Antibody Fv mutations against a DUF3127 domain-containing protein

The starting design is an antibody Fv set against the strands and neighbouring loops of a DUF3127 domain-containing protein from Eubacteriales. Nothing here is measured: the structures are predicted, and each change in binding reflects how a model rates that variant's interface.

Target: MKIYTELTQKVTVITKNATPYDVDGNKGITYRLVVMKDNDVEKIKVVDEKAYNMFQPGQEYLLTGEFDIRNARCGEWKVNGFKK

Starting design: VH: QVQLVQSGAEVKKPGASVKVSCKASGYTSTYPLLSWVRQAPGQGIEWMGWINLNSGSPNYAQKVQGRVTMTTDRSTSTAYMDLRSLRSDDTAVYYCARLFDYDDNSSGGPSAKDVWGQGTTVTVSS VL: DVVMTQSPLSLPVTLGQPASISCRSSQSLDNKYALEFFNWFQQRPGQSPRRLIYKLSDRDSGVPDRFSGSGSGTDFTLKISRVEAEDVGFYYCMQLVKLPFTFGGGTKVEIK

Predicted starting complex, target first:
Amino acid sequence: MKIYTELTQKVTVITKNATPYDVDGNKGITYRLVVMKDNDVEKIKVVDEKAYNMFQPGQEYLLTGEFDIRNARCGEWKVNGFKK
Amino acid sequence: QVQLVQSGAEVKKPGASVKVSCKASGYTSTYPLLSWVRQAPGQGIEWMGWINLNSGSPNYAQKVQGRVTMTTDRSTSTAYMDLRSLRSDDTAVYYCARLFDYDDNSSGGPSAKDVWGQGTTVTVSS
Amino acid sequence: DVVMTQSPLSLPVTLGQPASISCRSSQSLDNKYALEFFNWFQQRPGQSPRRLIYKLSDRDSGVPDRFSGSGSGTDFTLKISRVEAEDVGFYYCMQLVKLPFTFGGGTKVEIK
């Protein structure tokens, strides 16, 4: 089960990163945004390439995201889009 | 490649203002944040803030807030830093700089790297 | 503000010998990606700063492999395995984690 959330204040997307990985022959790409919220720089994962391509560096967004609550450990919040 | 070219040296008296320009040749919309830093003689480097070249929205360091205005001219891809009420301790070399990498490459390398202007010497003396 | 404290302030080195520069942050940078926003810069006499190391330990393009960065917590180190004449100048650490972004006070590397 996924829980869908949204931020209540805009954040600035400073830049974005697509990083390839290879875990035991399983290849893919991890998508992340580098954002400014308040005075802190943070890196946040994005769920997939489609969501990642929605963001333009330098723009402000009300981010939306999700976590999967089936994880018995602390789940990771991931960006899945933004609210207009 | 992006190049940052700054305006020439300035000599000012206390209480005056200075406006330094930074032209970003080769700029793309994917690289909007431009920082201003300064380096006083024999001292370290101080970050003064940044401006979003696309929106014109600035973010100022607290220490200079109230005395600085950062602006942009999008048609010329030029950023400006205007420092008012100059004091002798504002004597420094002022740099514009890109400090964050843009990486939209699935091979993991950055698509754009840091770049610094050549610096603009501002001397404030009575 | 995050204060970045470098030591030594002056580092005279014999050509071909190693050099080590320390940088200490006044607070632990507490987001899990903080180390990815830790950089080292070189400034040769009369020049603009140039990034050497980003993401704590990654060499920028064109940077010789004699330069390496490391660290954790609040303690960070730049090493030059064999100092060459072109390495003379100032070296600065920088954090890009918390506003205002801050630099270390600098370390002058010179040949003795």
């Amino acid at each position: 089960m996924k829980i869908y959330t949204e931020l209540t204040q805009k954040v600035t997307v400073i830049t974005k990163n697509a990083t390839p990985y290879d875990v035991d022959g399983n290849k893919g790409i991890t998508y992340r945004l580098v954002v400014m919220k308040d005075n802190d720089v943070e890196k946040i994962k994005v769920v997939d390439e489609k969501a990642y391509n929605m963001f333009q560096p330098g723009q402000e967004y009300l981010l939306t995201g999700e976590f999967d609550i089936r994880n018995a450990r602390c789940g990771e919040w991931k960006v899945n889009g933004f609210k207009k | 490649q992006v190049q940052l070219v700054q305006s020439g040296a300035e000599v000012k008296k206390p209480g005056a203002s200075v406006k330094v320009s930074c032209k970003a040749s080769g700029y793309t919309s994917t690289y909007p944040l431009l920082s201003w830093v300064r380096q006083a003689p024999g001292q370290g480097i101080e970050w003064m803030g940044w401006i979003n070249l696309n929106s014109g929205s600035p973010n100022y360091a607290q220490k200079v807030q109230g005395r600085v205005t950062m602006t942009t001219d999008r048609s010329t891809s030029t950023a400006y830093m205007d420092l008012r009420s100059l004091r002798s301790d504002d004597t420094a070399v002022y740099y514009c700089a890109r400090l964050f990498d843009y990486d939209d490459n699935s091979s993991g390398g950055p698509s754009a790297k840091d770049v610094w202007g050549q610096g603009t010497t501002v001397t404030v003396s009575s | 503000d995050v204060v970045m404290t470098q030591s030594p302030l002056s580092l005279p080195v014999t050509l071909g010998q190693p050099a080590s520069i320390s940088c200490r942050s006044s607070q632990s940078l507490d987001n899990k990606y903080a180390l990815e926003f830790f950089n080292w810069f070189q400034q040769r006499p009369g020049q603009s700063p140039r990034r050497l190391i980003y993401k704590l330990s990654d060499r920028d393009s064109g940077v010789p492999d004699r330069f390496s960065g490391s660290g954790s917590g609040t303690d960070f180190t730049l090493k030059i395995s064999r100092v060459e004449a072109e390495d003379v100048g100032f070296y600065y650490c920088m954090q890009l984690v918390k506003l205002p972004f801050t630099f270390g006070g600098g370390t002058k590397v010179e040949i003795k």

Residues are numbered sequentially along each chain, not by an antibody scheme. The heavy chain covers target Ile14 and Pro57, with CDR-H3 running along target Thr15 to Ala18. The light chain lies against target Asn39 to Lys43. Each trial is compared with the parent, the best design so far.

Trial 1. Heavy-chain Tyr102 to Leu, in CDR-H3. The tyrosine rests against target Lys16 and Pro57. Predicted binding is much weaker, and the variant has no reliable pose. A flat ring probably fits against the proline and the lysine's hydrocarbon stem better than a branched side chain does.

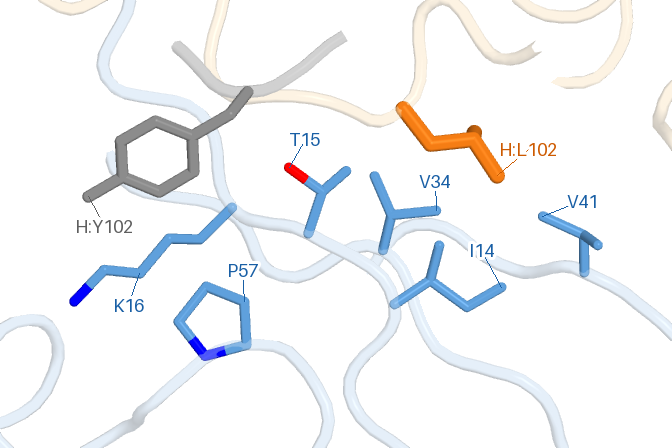
Heavy-chain Tyr102 to Leu near target Lys16 and Pro57, with the old side chain gray, the new one orange and target residues blue. In every panel, a dashed line is a polar contact in that particular model; the text follows the consensus of the predictions, so the two can differ.

Trial 2. Heavy-chain Thr30 to Arg in CDR-H1 and Gly108 to Val in CDR-H3. The old residues graze target Pro57 and Pro20, respectively. Predicted affinity decreases, and the placement becomes uncertain. Added bulk or lost glycine flexibility could be responsible.

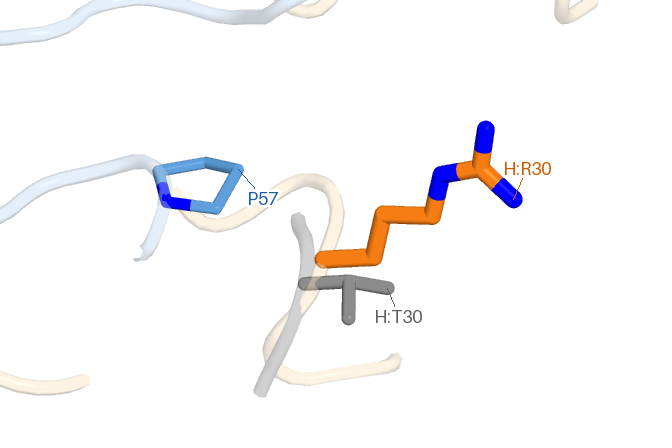
Heavy-chain Thr30 to Arg beside target Pro57.

Trial 3. Heavy-chain Ser106 to Ile in CDR-H3 and light-chain Val97 to Gly in CDR-L3. The serine touches target Ile29, and the valine makes a backbone hydrogen bond with target Val41. The modelled interface improves, and this variant becomes the parent. Ile106 lies against target Glu49, Tyr52 and Asn53, while Gly97 keeps the backbone bond. Light-chain Lys32 switches its salt bridge from target Glu76 to Glu42. The larger nonpolar surface of Ile106 may help, though neither mutation is tested alone.

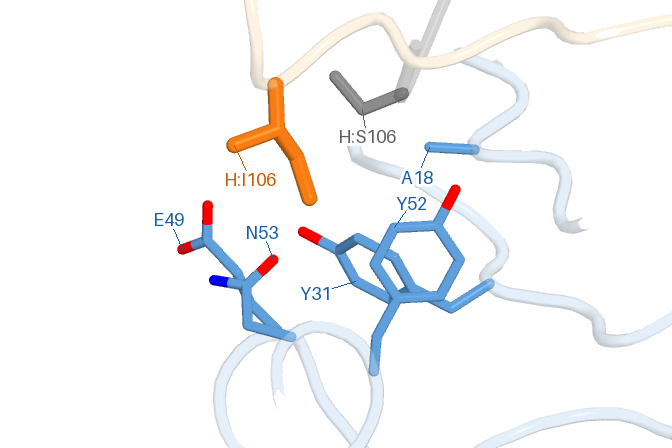
Heavy-chain Ser106 to Ile with target Glu49, Tyr52 and Asn53.

Trial 4. Heavy-chain Asn52 to Arg, in CDR-H2. The asparagine hydrogen-bonds to the backbone of target Gly58. Predicted binding is reduced. Arginine bonds to the backbone of target Ile14 instead and leans on target Pro57, while heavy-chain Pro32, Leu33 and Phe100 each lose a packing contact. The longer side chain seems to unsettle its neighbours.

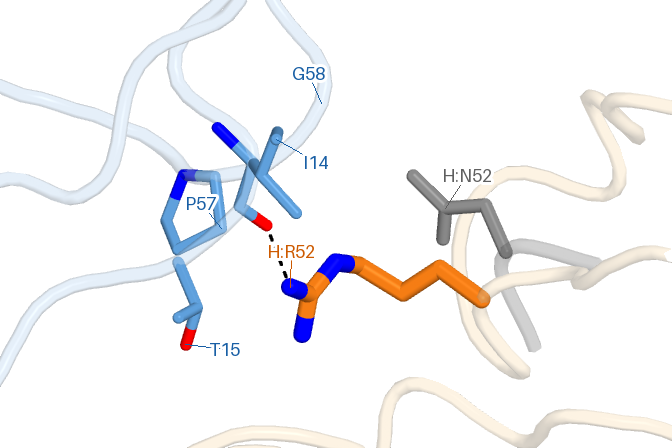
Heavy-chain Asn52 to Arg among target Ile14, Pro57 and Gly58.

Trial 5. Heavy-chain Leu33 to Ile in CDR-H1 and light-chain Phe37 to Gln in CDR-L1. The leucine covers target Ile14 and Gly58, and the phenylalanine covers target Val41 and Glu42. The modelled interface deteriorates sharply, leaving no dependable pose. Both mutations alter nonpolar packing, one by shape and one by polarity, so either could be the cause.

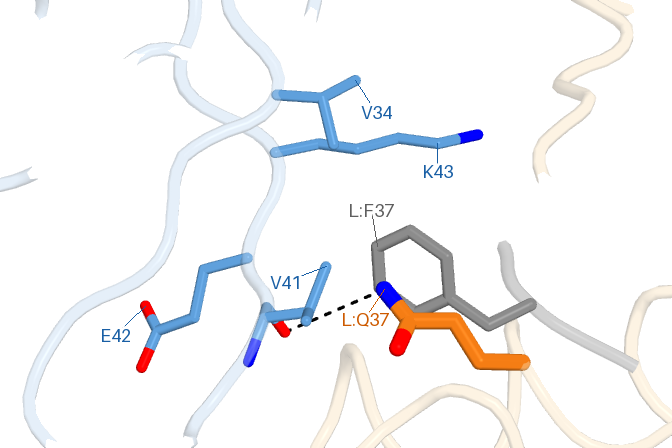
Light-chain Phe37 to Gln near target Val34, Val41 and Glu42.

Trial 6. Heavy-chain Asn59 to Leu in CDR-H2 and light-chain Leu96 to Thr in CDR-L3. The old residues brush target Met36 and Val41, respectively. This variant is expected to be a far weaker binder. Neither new residue holds a contact, the pose shifts, and heavy-chain Leu33 slips from target Ile14 to Thr15. The original residues may support loop shape more than their light contacts suggest.

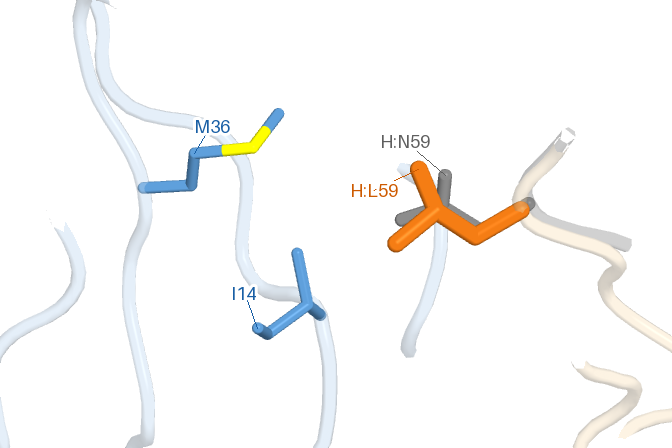
Heavy-chain Asn59 to Leu near target Ile14 and Met36.

Trial 7. Heavy-chain Asp104 to Gly, in CDR-H3. In the parent, the aspartate only grazes target Tyr52. Predicted affinity decreases steeply, and no trustworthy pose emerges. So faint a contact does not explain the loss; glycine may leave the loop too flexible.

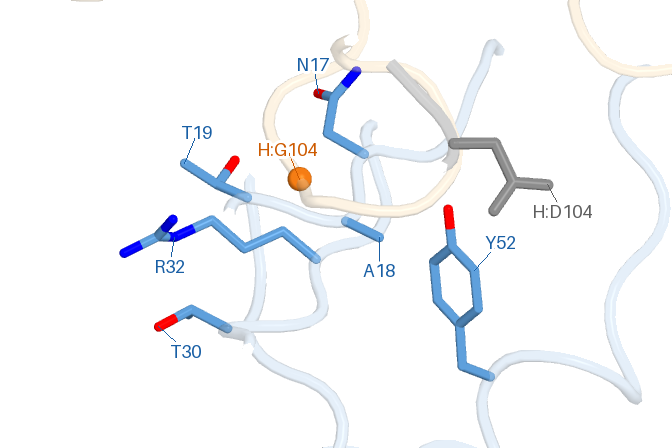
Heavy-chain Asp104 to Gly near target Asn17, Ala18 and Tyr52.

Trial 8. Light-chain Tyr33 to Gln, in CDR-L1. The tyrosine has no lasting target contact in the parent. Predicted binding is stronger, and the mutation is carried forward. Gln33 lightly touches target Asp40 and Val41, light-chain Phe37 regains a contact with target Val34, and heavy-chain Asp103 meets target Asn17. Light-chain Lys32 loses its salt bridge. A slimmer polar side chain probably settles more easily beside this strand.

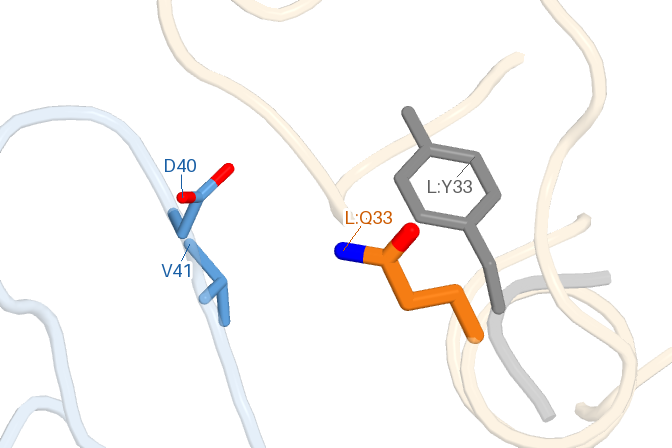
Light-chain Tyr33 to Gln beside target Asp40 and Val41.

Trial 9. Heavy-chain Asn59 to Val and light-chain Lys98 to Pro, the latter in CDR-L3. The asparagine brushes target Met36, and the lysine forms a salt bridge with target Asp40. Predicted binding is greatly reduced, with no well-defined pose. Proline removes the charge and constrains a backbone that pairs with the target on either side. However, Asn59 is also replaced in trial 6, so its loss may contribute.

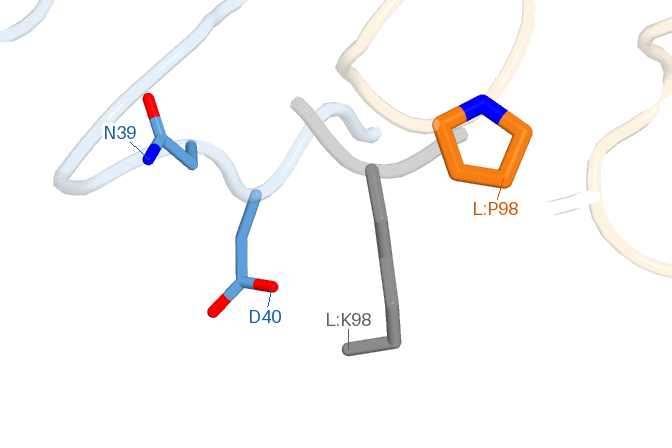
Light-chain Lys98 to Pro beside target Asn39 and Asp40.

Trial 10. Heavy-chain Asn105 to Trp in CDR-H3 and light-chain Glu36 to Leu in CDR-L1. The asparagine has no stable contact, while the glutamate lies against target Lys43 in a salt bridge. Predicted binding is weaker. Trp105 reaches target Ala18 and Pro20, but heavy-chain Asp103 loses hydrogen bonds to target Lys16 and Tyr52. Leu36 still touches target Lys43 but cannot pair with its charge. The lost polar contacts apparently outweigh the new packing.

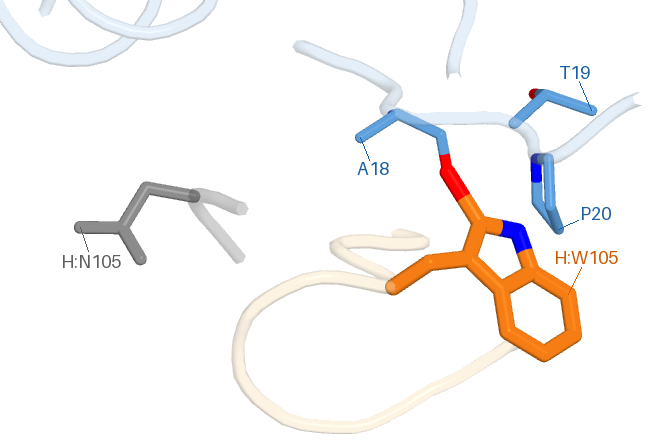
Heavy-chain Asn105 to Trp with target Ala18, Thr19 and Pro20.

Trial 11. Heavy-chain Asn54 to Asp in CDR-H2 and light-chain Leu99 to Lys in CDR-L3. The asparagine makes no regular contact; the leucine rests on target Met36 and Asn39 and pairs with the latter's backbone. Predicted affinity increases, making this the parent. Asp54 grazes target Gln56, Lys99 keeps the leucine's contacts, and light-chain Lys98 gains one with target Asn39. Lysine's long stem can evidently stand in for leucine, but the source of the gain is unclear.

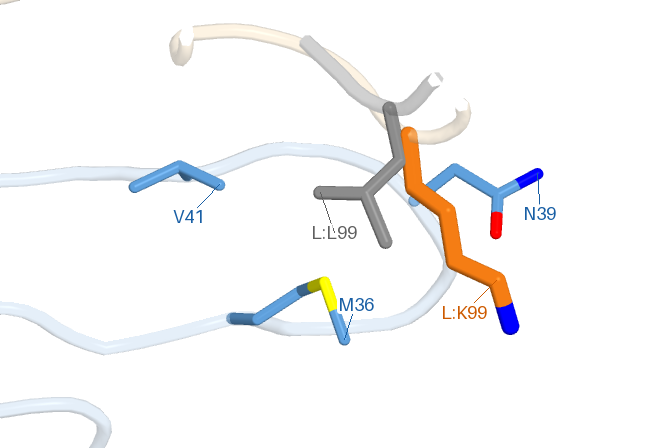
Light-chain Leu99 to Lys with target Met36, Asn39 and Val41.

Trial 12. Heavy-chain Asp103 to Asn in CDR-H3 and light-chain Lys32 to Arg in CDR-L1. The aspartate touches target Asn17 and makes a backbone bond with target Ala18; the lysine skims target Lys43. Predicted binding is essentially unchanged, and the parent stays. Asn103 pairs with the backbones of target Lys16 and Ala18, while Arg32 holds no contact. Backbone pairing here probably does not need the negative charge.

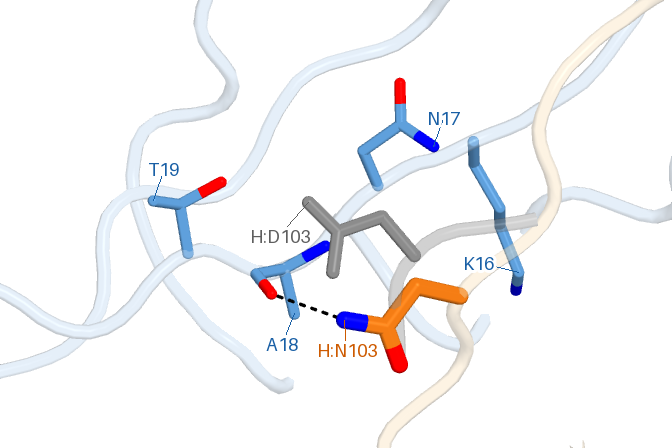
Heavy-chain Asp103 to Asn along target Lys16 to Thr19.

Trial 13. Heavy-chain Asp101 to Ala and Pro110 to His, both in CDR-H3. The aspartate's backbone hydrogen-bonds to target Thr15 and Asn17; the proline has no steady contact. The modelled interface deteriorates. Neither replacement engages the target, heavy-chain Phe100 leaves target Val34, and heavy-chain Asp103 loses its bond with target Ala18. A change in loop shape is plausible.

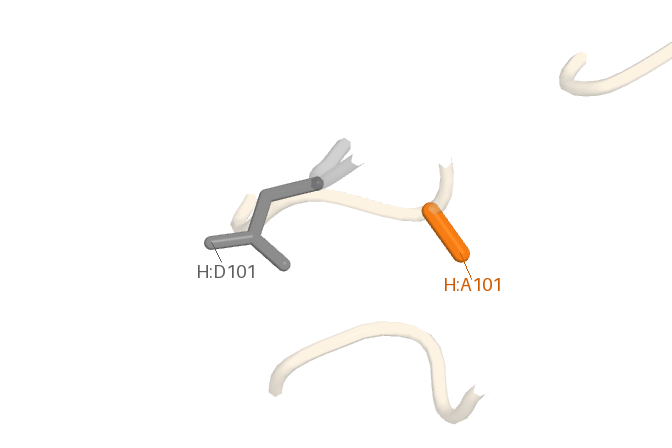
Heavy-chain Asp101 to Ala, with no target residue near enough to draw.

Trial 14. Heavy-chain Asp101 to Ala again, now with light-chain Leu35 to Asp in CDR-L1. The aspartate bonds to target Thr15 and Asn17, whereas the leucine has no persistent contact. Predicted affinity stays about level, so the parent is retained. Ala101 just reaches target Thr15, Asp35 forms a salt bridge with target Lys43, and CDR-H1 contacts rearrange. The bridge may offset a cost of Ala101, or the loss in trial 13 may stem from His110.

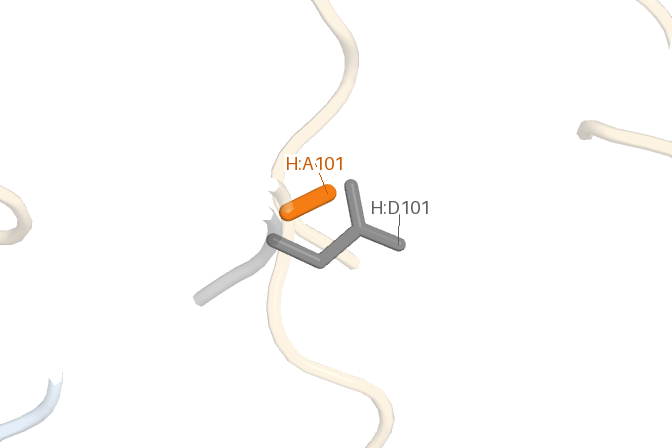
Heavy-chain Asp101 to Ala, without any target residue in drawing range.

Trial 15. Heavy-chain Phe100 to Leu and Asp103 to Asn, both in CDR-H3. The phenylalanine spans target Ile14, Thr15 and Val34, and the aspartate contacts target Asn17 and Ala18. Predicted binding is far weaker. The pose moves, both positions lose their contacts, and heavy-chain Asn52 releases target Gly58. Since Asn103 is tolerated in trial 12, loss of the ring is the likelier cause, though it is not isolated.

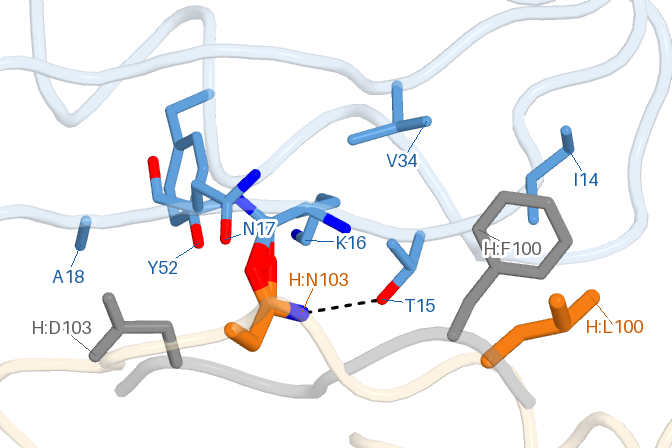
Heavy-chain Phe100 to Leu and Asp103 to Asn with target Ile14 to Ala18 and Val34.

The best design comes from trial 11 and carries heavy-chain Asp54 and Ile106 with light-chain Gln33, Gly97 and Lys99. It is expected to be a much stronger binder than the start, although confidence in its modelled interface is only moderate.

Final design: VH: QVQLVQSGAEVKKPGASVKVSCKASGYTSTYPLLSWVRQAPGQGIEWMGWINLDSGSPNYAQKVQGRVTMTTDRSTSTAYMDLRSLRSDDTAVYYCARLFDYDDNISGGPSAKDVWGQGTTVTVSS VL: DVVMTQSPLSLPVTLGQPASISCRSSQSLDNKQALEFFNWFQQRPGQSPRRLIYKLSDRDSGVPDRFSGSGSGTDFTLKISRVEAEDVGFYYCMQLGKKPFTFGGGTKVEIK

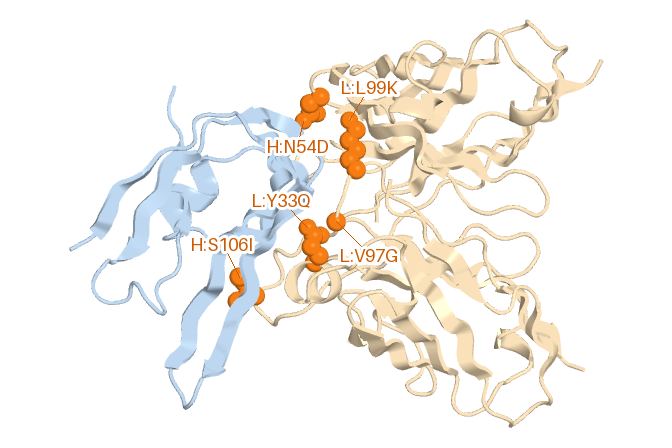
The whole final complex, with the target pale blue, the binder pale orange and side chains that differ from the start as orange spheres.

The predictions favor nonpolar cover over target Ile14, Val34, Met36 and Val41, supplied by heavy-chain Leu33, Trp50 and Phe100 and light-chain Phe37 and Phe101. They also favor hydrogen bonds along the strands: heavy-chain Asp101 and Asp103 with target Thr15 to Ala18, and light-chain Gly97 and Lys99 with target Val41 and Asn39. These use the binder's backbone, and the side chains have some latitude.

Compact or slender polar residues suit the edges, with heavy-chain Asn52 bonding to target Gly58 and light-chain Gln33 to target Val41. Charges are best matched, as with light-chain Glu36 against target Lys43 and light-chain Lys98 against target Asp40.

The clearest changes to avoid are leucine at heavy-chain 102, glycine at heavy-chain 104 and arginine at heavy-chain 52. Paired mutations also suggest caution with replacing the interface phenylalanines, making heavy-chain 59 hydrophobic or putting proline at light-chain 98.